User: The target is phage baseplate assembly protein V from Burkholderiales.
Target sequence: MNELQEQQAVYKTGVVSAIDPKGVKARVRFDDLDGLETAMIPVGQRKTHQDKDYWMPDVGEHVACLMDANLEDGVVVCAIYSDEDSPPTDDPDLRMVRFKDGAEVAYDRAAHTLTVRGVERVVVEASQEIEFRAPSVRFTGNVHVEGTLMDEGGNSNHHTH
Starting minibinder: MEEERRKLERIMRILRREYRKVFRKYRKLKNSGEDYSEIREKLYRVRRKMHAIQDKIDKLLAA

Predicted structure:
């Protein structure tokens, strides 16, 4: 008998049954164990010290966990896709996040395209400068400039103030 | 407040010991295919008690 085998963590998958967004914890239900639920256990995040990364699972999320042998305590490692939750794409050239309200941020490396869509509002704030570098920049809506506008090409079609 | 927290933590330690005994028996019976309905019910009772005690501890820490 190897003493280290008696101390080994148990891998299990389950479904999130409760969340604590402030504590960054979740309760997980194991249906293969007749619905046995964990304590509120930590939800793993990609970065916590100094830089912060934060994304909570929802209730109903299928997750992978590392647990102690008695399934008392452990950690949620990550969400996993399942029959209940289809992935948003089958394209390995996409890296993307899609939110349930339809918002999406995606980079498609085959098309060399960054897309932000499905949002109602975009706020970009910089303390020094925002710069666009492209042969062209197109706006389809109204543009309001509170400061001065320099038009070195001289093609302003109207000015007031 | 400190006295009540120590009382609840003592209760939780007792419940954890009971949970471990019940869980081992539950796992053994379930894996062997034997009737485990009685031990399953006991497992749920202990787990519910543990959750209730933990909720009380959490409320004291938030106050």
């Amino acid at each position: 008998m190897n003493e280290l085998q008696e101390q080994q963590a148990v891998y299990k998958t389950g479904v999130v049954s409760a969340i604590d967004p402030k504590g960054v914890k979740a309760r997980v239900r194991f249906d293969d164990l007749d619905g046995l639920e964990t304590a509120m256990i930590p939800v793993g995040q990609r970065k916590t010290h100094q830089d912060k990364d934060y994304w909570m699972p929802d209730v109903g999320e299928h997750v992978a966990c590392l647990m102690d042998a008695n399934l008392e305590d452990g950690v949620v490692v990550c969400a996993i896709y399942s029959d209940e939750d289809s992935p948003p794409t089958d394209d390995p050239d996409l890296r993307m996040v899609r939110f349930k309200d339809g918002a999406e941020v995606a980079y498609d490396r085959a098309a060399h395209t960054l897309t932000v869509r499905g949002v109602e509002r975009v706020v970009v704030e910089a303390s020094q400068e925002i710069e666009f570098r492209a042969p062209s920049v197109r706006f389809t809506g109204n543009v309001h400039v509170e400061g001065t506008l320099m038009d070195e090409g001289g093609n302003s079609n109207h000015h007031t103030h | 407040m400190e006295e009540e927290r120590r009382k609840l933590e003592r209760i939780m330690r007792i419940l954890r010991r009971e949970y471990r005994k019940v869980f081992r028996k539950y796992r053994k019976l379930k894996n062997s295919g034997e009737d485990y309905s009685e031990i399953r019910e006991k497992l749920y009772r202990v787990r519910r008690k543990m959750h209730a005690i933990q909720d009380k501890i959490d409320k004291l820490l938030a106050a």

Expert: Every structure and binding outcome here is a computed prediction rather than a measurement.

User: Might the binder with H to K at position 51 be expected to bind more poorly?

Expert: Yes, poorer binding is expected. H51, in helix 2, hydrogen-bonds to the target's R27 and T38 backbone. With lysine, no reliable pose emerges, perhaps because its positive charge sits poorly beside that arginine. The starting design remains the reference.

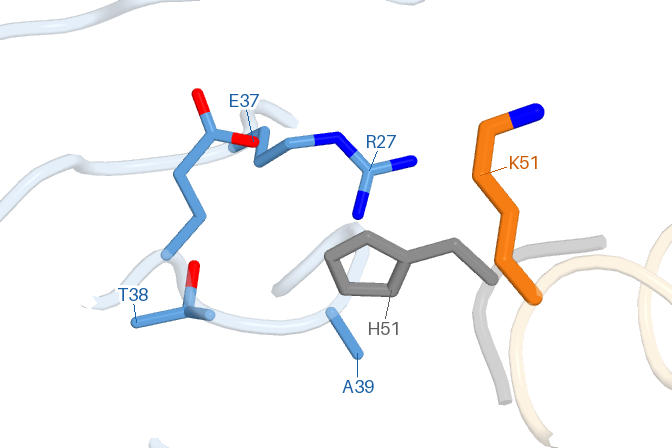
H to K at position 51 near target R27 and T38, with the old side chain gray, the new one orange and target residues blue. The close-ups each come from a single predicted structure, whose polar contacts are dashed; the text follows the consensus of the predictions, so the two can differ.

User: If we make Y to I at position 19, do we lose predicted affinity?

Expert: Yes, predicted affinity falls. Y19, in helix 1, rests against the target's N70 and E72 and hydrogen-bonds to the N70 backbone. Isoleucine leaves the docking uncertain and may be a poor stand-in for a flat ring.

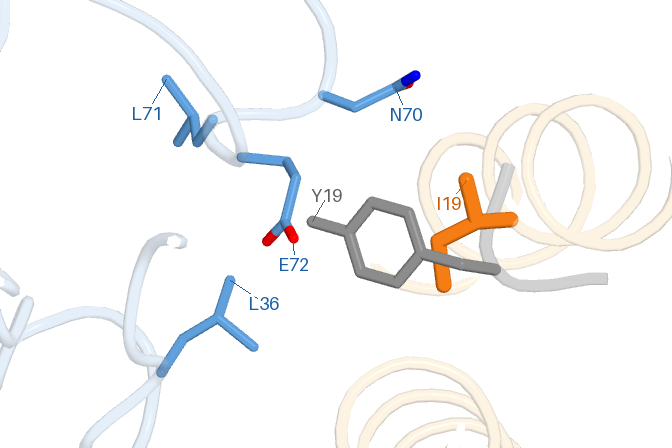
Y to I at position 19, with target L36, N70 and E72.

User: Determine whether modelled binding rises after Y to V at position 26 and L to I at position 43.

Expert: No, it falls sharply in the model. Y26, in helix 1, hydrogen-bonds to the target's D34 and L33 backbone, while L43, in helix 2, meets target L36. The variant has no dependable pose. Valine cannot form those bonds, but either substitution could contribute.

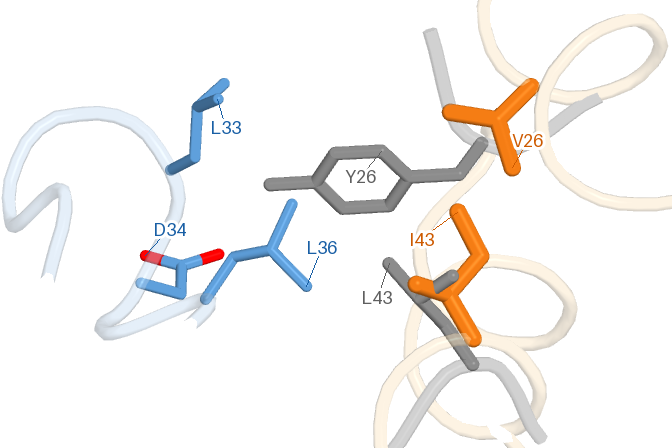
Y to V at position 26 and L to I at position 43, with target L33, D34 and L36.

User: Are F to M at position 23 and R to Q at position 47 likely to make the binder stickier?

Expert: No, likely less sticky. F23, in helix 1, lies against the target's L36, N70 and L71. R47, in helix 2, hydrogen-bonds to the target's E37 backbone. With both ring and charge gone, placement becomes uncertain, and their effects cannot be separated.

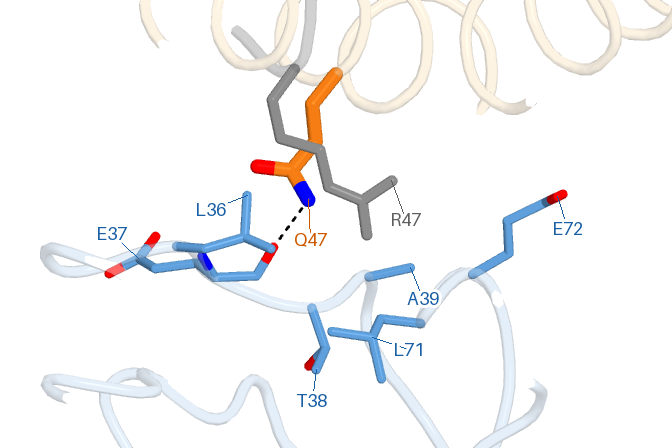
R to Q at position 47, with target E37, T38 and E72.

User: Does R to V at position 16 make this binder stickier in the prediction?

Expert: No, it is predicted to be less sticky. R16, in helix 1, only grazes the target's E72, yet valine leaves no trustworthy pose. So faint a contact does not explain the drop.

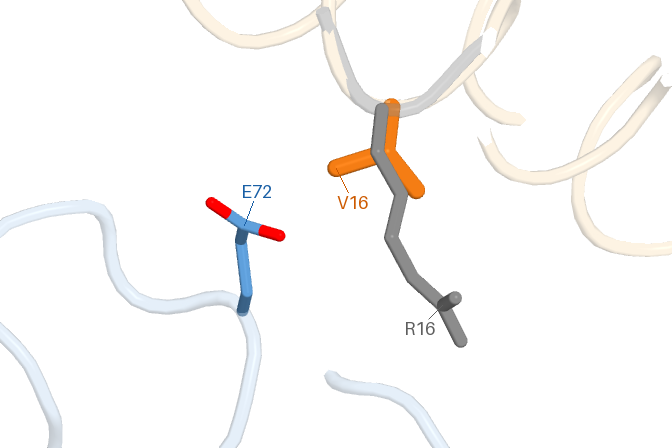
R to V at position 16 near target E72, laid onto the earlier design's pose.

User: Quick question: should Y to F at position 19 with R to L at position 27 improve binding?

Expert: Yes, predicted binding goes up, and this becomes the reference. F19 gives up the hydrogen bond to target N70 but lies against it and the hydrophobic L36. In helix 1, the binder's R27 bonded to the target's A69 backbone, whereas leucine just brushes L33. Binder R20 loses its salt bridge to target E72, while binder R47 and M50 gain contact there. This round alone cannot divide the credit.

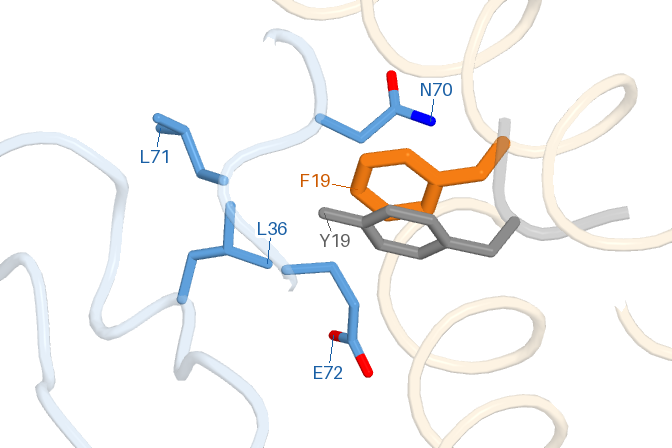
Y to F at position 19, with target L36, N70 and E72.

User: Might F to Y at position 19 be expected to weaken binding?

Expert: Yes, it should bind more poorly. Tyrosine regains the bond to the target's N70 backbone but leaves L36, and binder R47 loses N70 and E72. With L27 unchanged, this isolates an advantage for phenylalanine, possibly because the hydroxyl competes with R47 for that backbone.

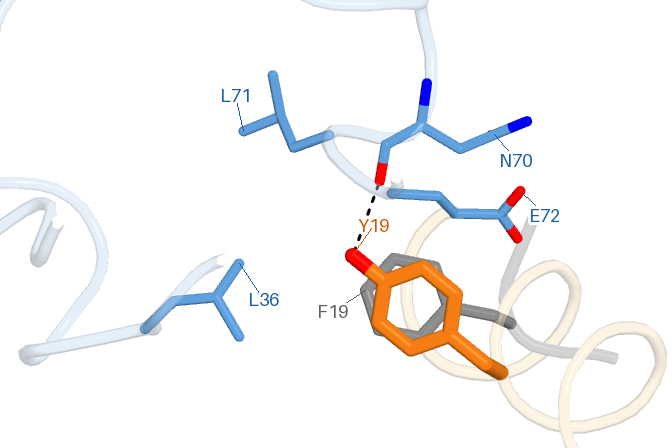
F to Y at position 19, with target L36, N70 and E72.

User: If we make Y to F at position 44, do we lose modelled affinity?

Expert: No, the model shows a gain, making this the new reference. Y44, in helix 2, touches the target's D34 and L36 and hydrogen-bonds to the D34 backbone. Phenylalanine drops the bond, keeps both neighbours and adds G35. A snugger nonpolar fit may outweigh the hydroxyl.

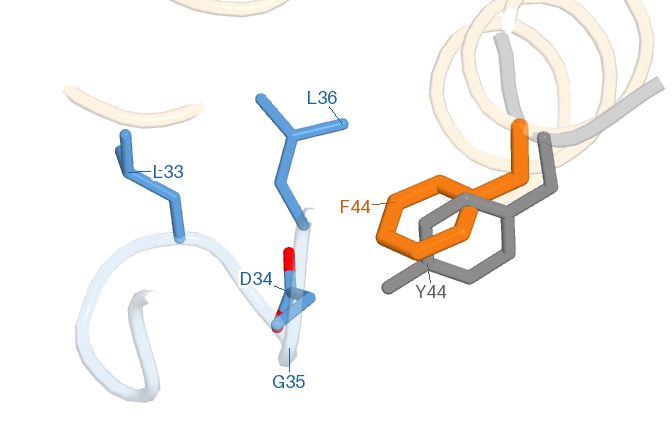
Y to F at position 44, with target D34, G35 and L36.

User: Determine whether predicted binding rises after L to I at position 27.

Expert: No, the prediction stays about flat, so L27 is kept. Both side chains only skim the target's L33, which suggests little preference between them at this edge of the interface.

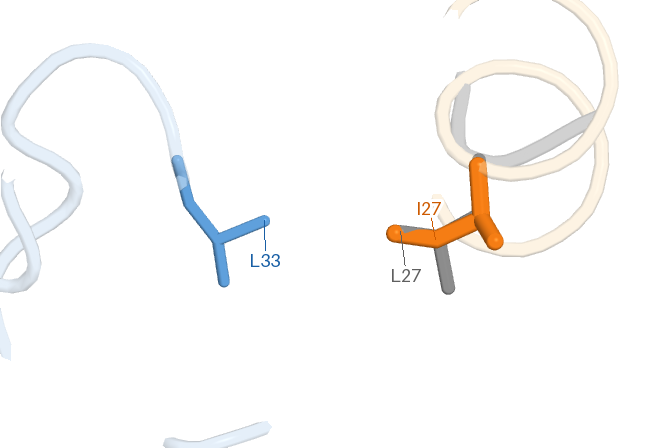
L to I at position 27, with target L33.

User: With F44 in place, is F to Y at position 19 likely to make the binder stickier?

Expert: No, likely less sticky. Tyrosine again trades the target's L36 for a bond to the N70 backbone. Binder R20 recovers its salt bridge to target E72, but R47 loses its bonds to the target's N70 and L71 backbone, supporting the idea of competition.

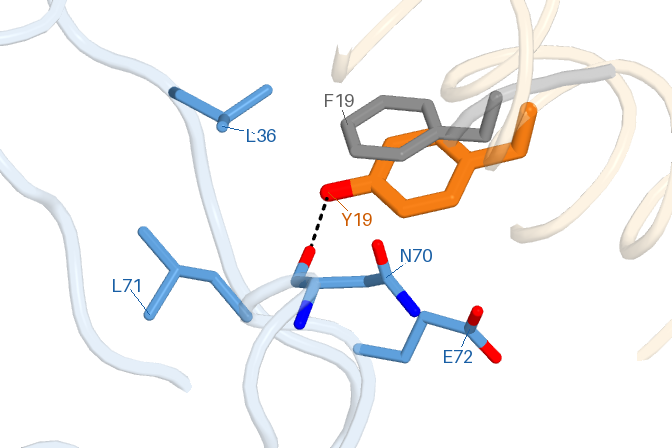
F to Y at position 19, with target L36, N70, L71 and E72.

User: Do R to G at position 20 and Y to V at position 26 make the modelled binder stickier?

Expert: No, it is predicted to be far less sticky. R20, in helix 1, and its replacement touch target N70 only lightly, though glycine can destabilize a helix. Valine loses Y26's bonds to target L33 and D34, and binder K30 and Y36 lose their bonds to target D32 and D34. That loop seems less firmly held, but neither substitution is isolated.

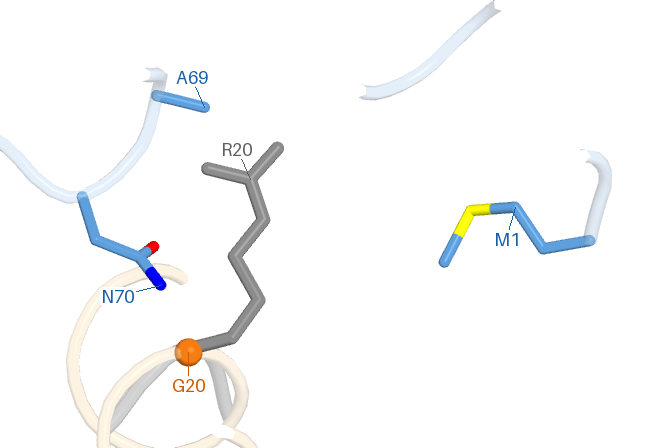
R to G at position 20, with target A69 and N70.

User: Quick question: should F to Q at position 19 make it bind better?

Expert: No, it is expected to bind worse. Phenylalanine covers the target's L36 and N70, whereas glutamine only brushes N70 and E72. A flexible polar chain probably fills that space less well.

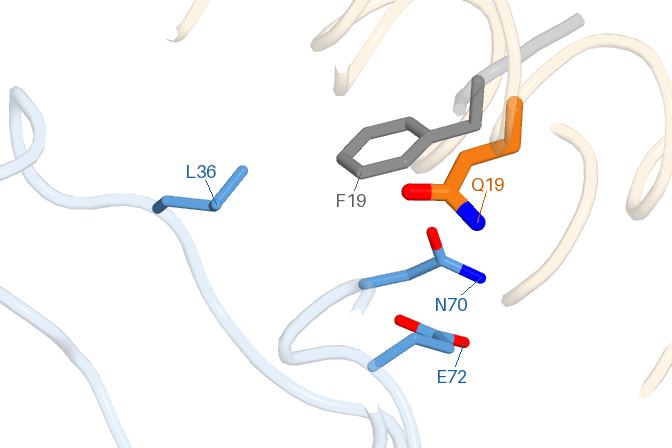
F to Q at position 19, with target L36, N70 and E72.

User: Might F to L at position 23 with L to F at position 43 be expected to bind more poorly?

Expert: Yes, much poorer binding is expected. F43 meets target L36 more fully than leucine does, but L23 loses the ring's close fit against target N70 and L71. Binder H51 also loses its bonds to target R27 and T38. The interface may have shifted, through either substitution or both.

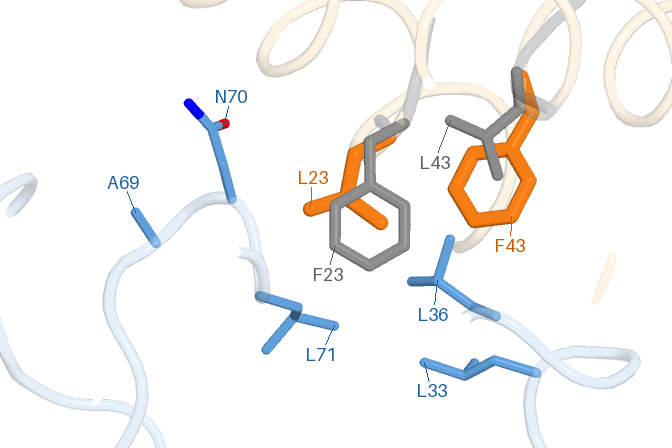
F to L at position 23 and L to F at position 43, with target L36, N70 and L71.

User: If we make Y to R at position 26, do we lose predicted affinity?

Expert: Yes, predicted affinity falls steeply. Y26 bonds to the target's D34 and L33 backbone. Arginine could in principle pair with D34, yet no convincing pose appears. This lone substitution suggests that a rigid ring presenting a hydroxyl matters more here than opposite charge.

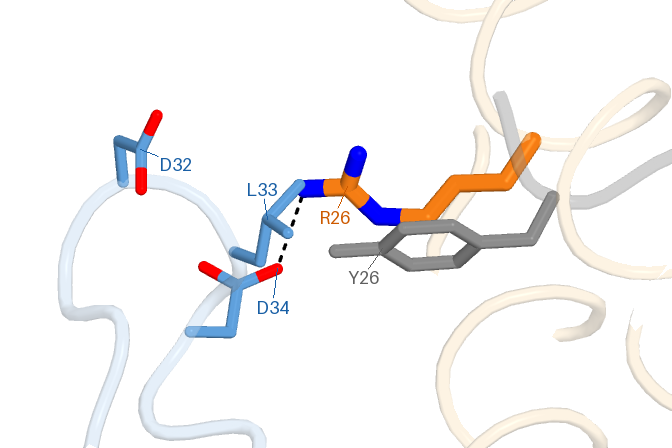
Y to R at position 26, with target D32, L33 and D34.

User: Determine whether computed binding rises after F to R at position 19 and R to H at position 47.

Expert: No, it is computed to fall. R19 bonds to the target's N70 and L71 backbone but leaves L36. H47 keeps target L36 and E37, yet lacks arginine's bonds to N70 and L71 and its salt bridge to E72. Lost nonpolar contact and shorter reach could both contribute.

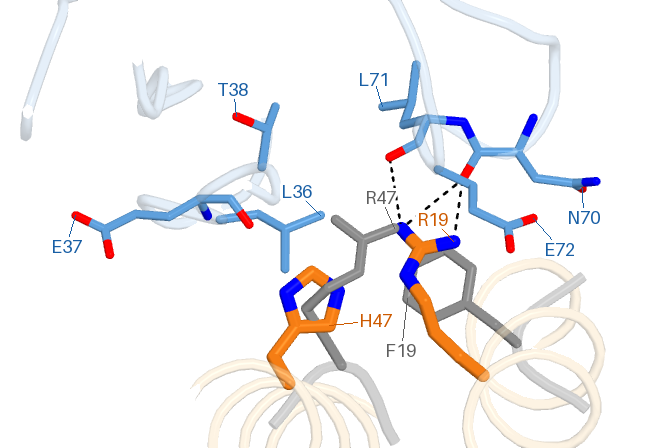
F to R at position 19 and R to H at position 47, with target L36, E37, N70, L71 and E72.

User: Are R to I at position 20 and F to L at position 23 likely to make the binder stickier?

Expert: No, likely far less sticky. R20 only grazes the target's A69 and N70, while F23 sits firmly against N70 and L71. The variant cannot be placed reliably. Losing the ring is a plausible cause, though position 23 never changes alone.

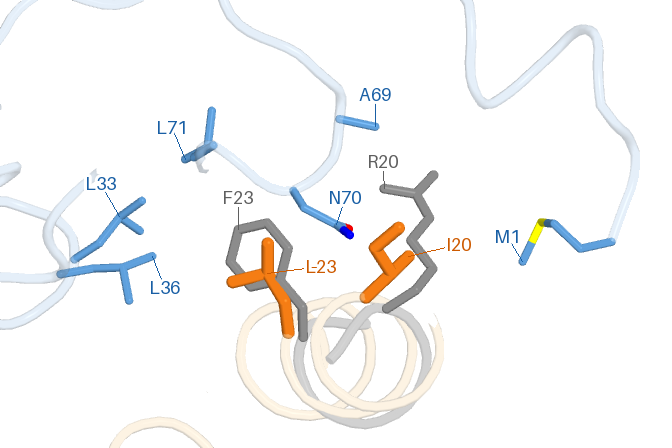
R to I at position 20 and F to L at position 23 near target A69, N70 and L71, laid onto the earlier design's pose.

User: Which design comes out best, and what does this target want?

Expert: The best carries Y to F at positions 19 and 44 and R to L at position 27. It has a confidently modelled interface and is predicted to bind far better than the start.

Final sequence: MEEERRKLERIMRILRREFRKVFRKYLKLKNSGEDYSEIREKLFRVRRKMHAIQDKIDKLLAA

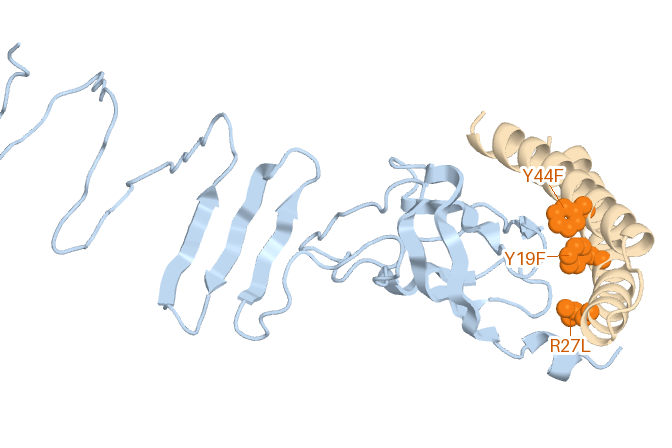
The final complex, with the target pale blue, the binder pale orange and side chains that differ from the start as orange spheres.

The predictions favor phenylalanine at binder positions 19 and 44, flanking target L36, even at the cost of hydrogen bonds. Position 26 instead favors tyrosine, holding target L33 and D34 with support from binder K30, Y36 and R40. Position 51 prefers histidine to lysine beside target R27. Evidence from paired substitutions also supports an aromatic F23 against target N70 and L71, and a long, positive R47 reaching the target's backbone and E72. Position 27 accepts leucine or isoleucine.

The predictions argue against tyrosine, isoleucine or glutamine at 19, arginine at 26 and valine at 16. Less certainly, they discourage arginine at 19, leucine at 23 and valine at 26.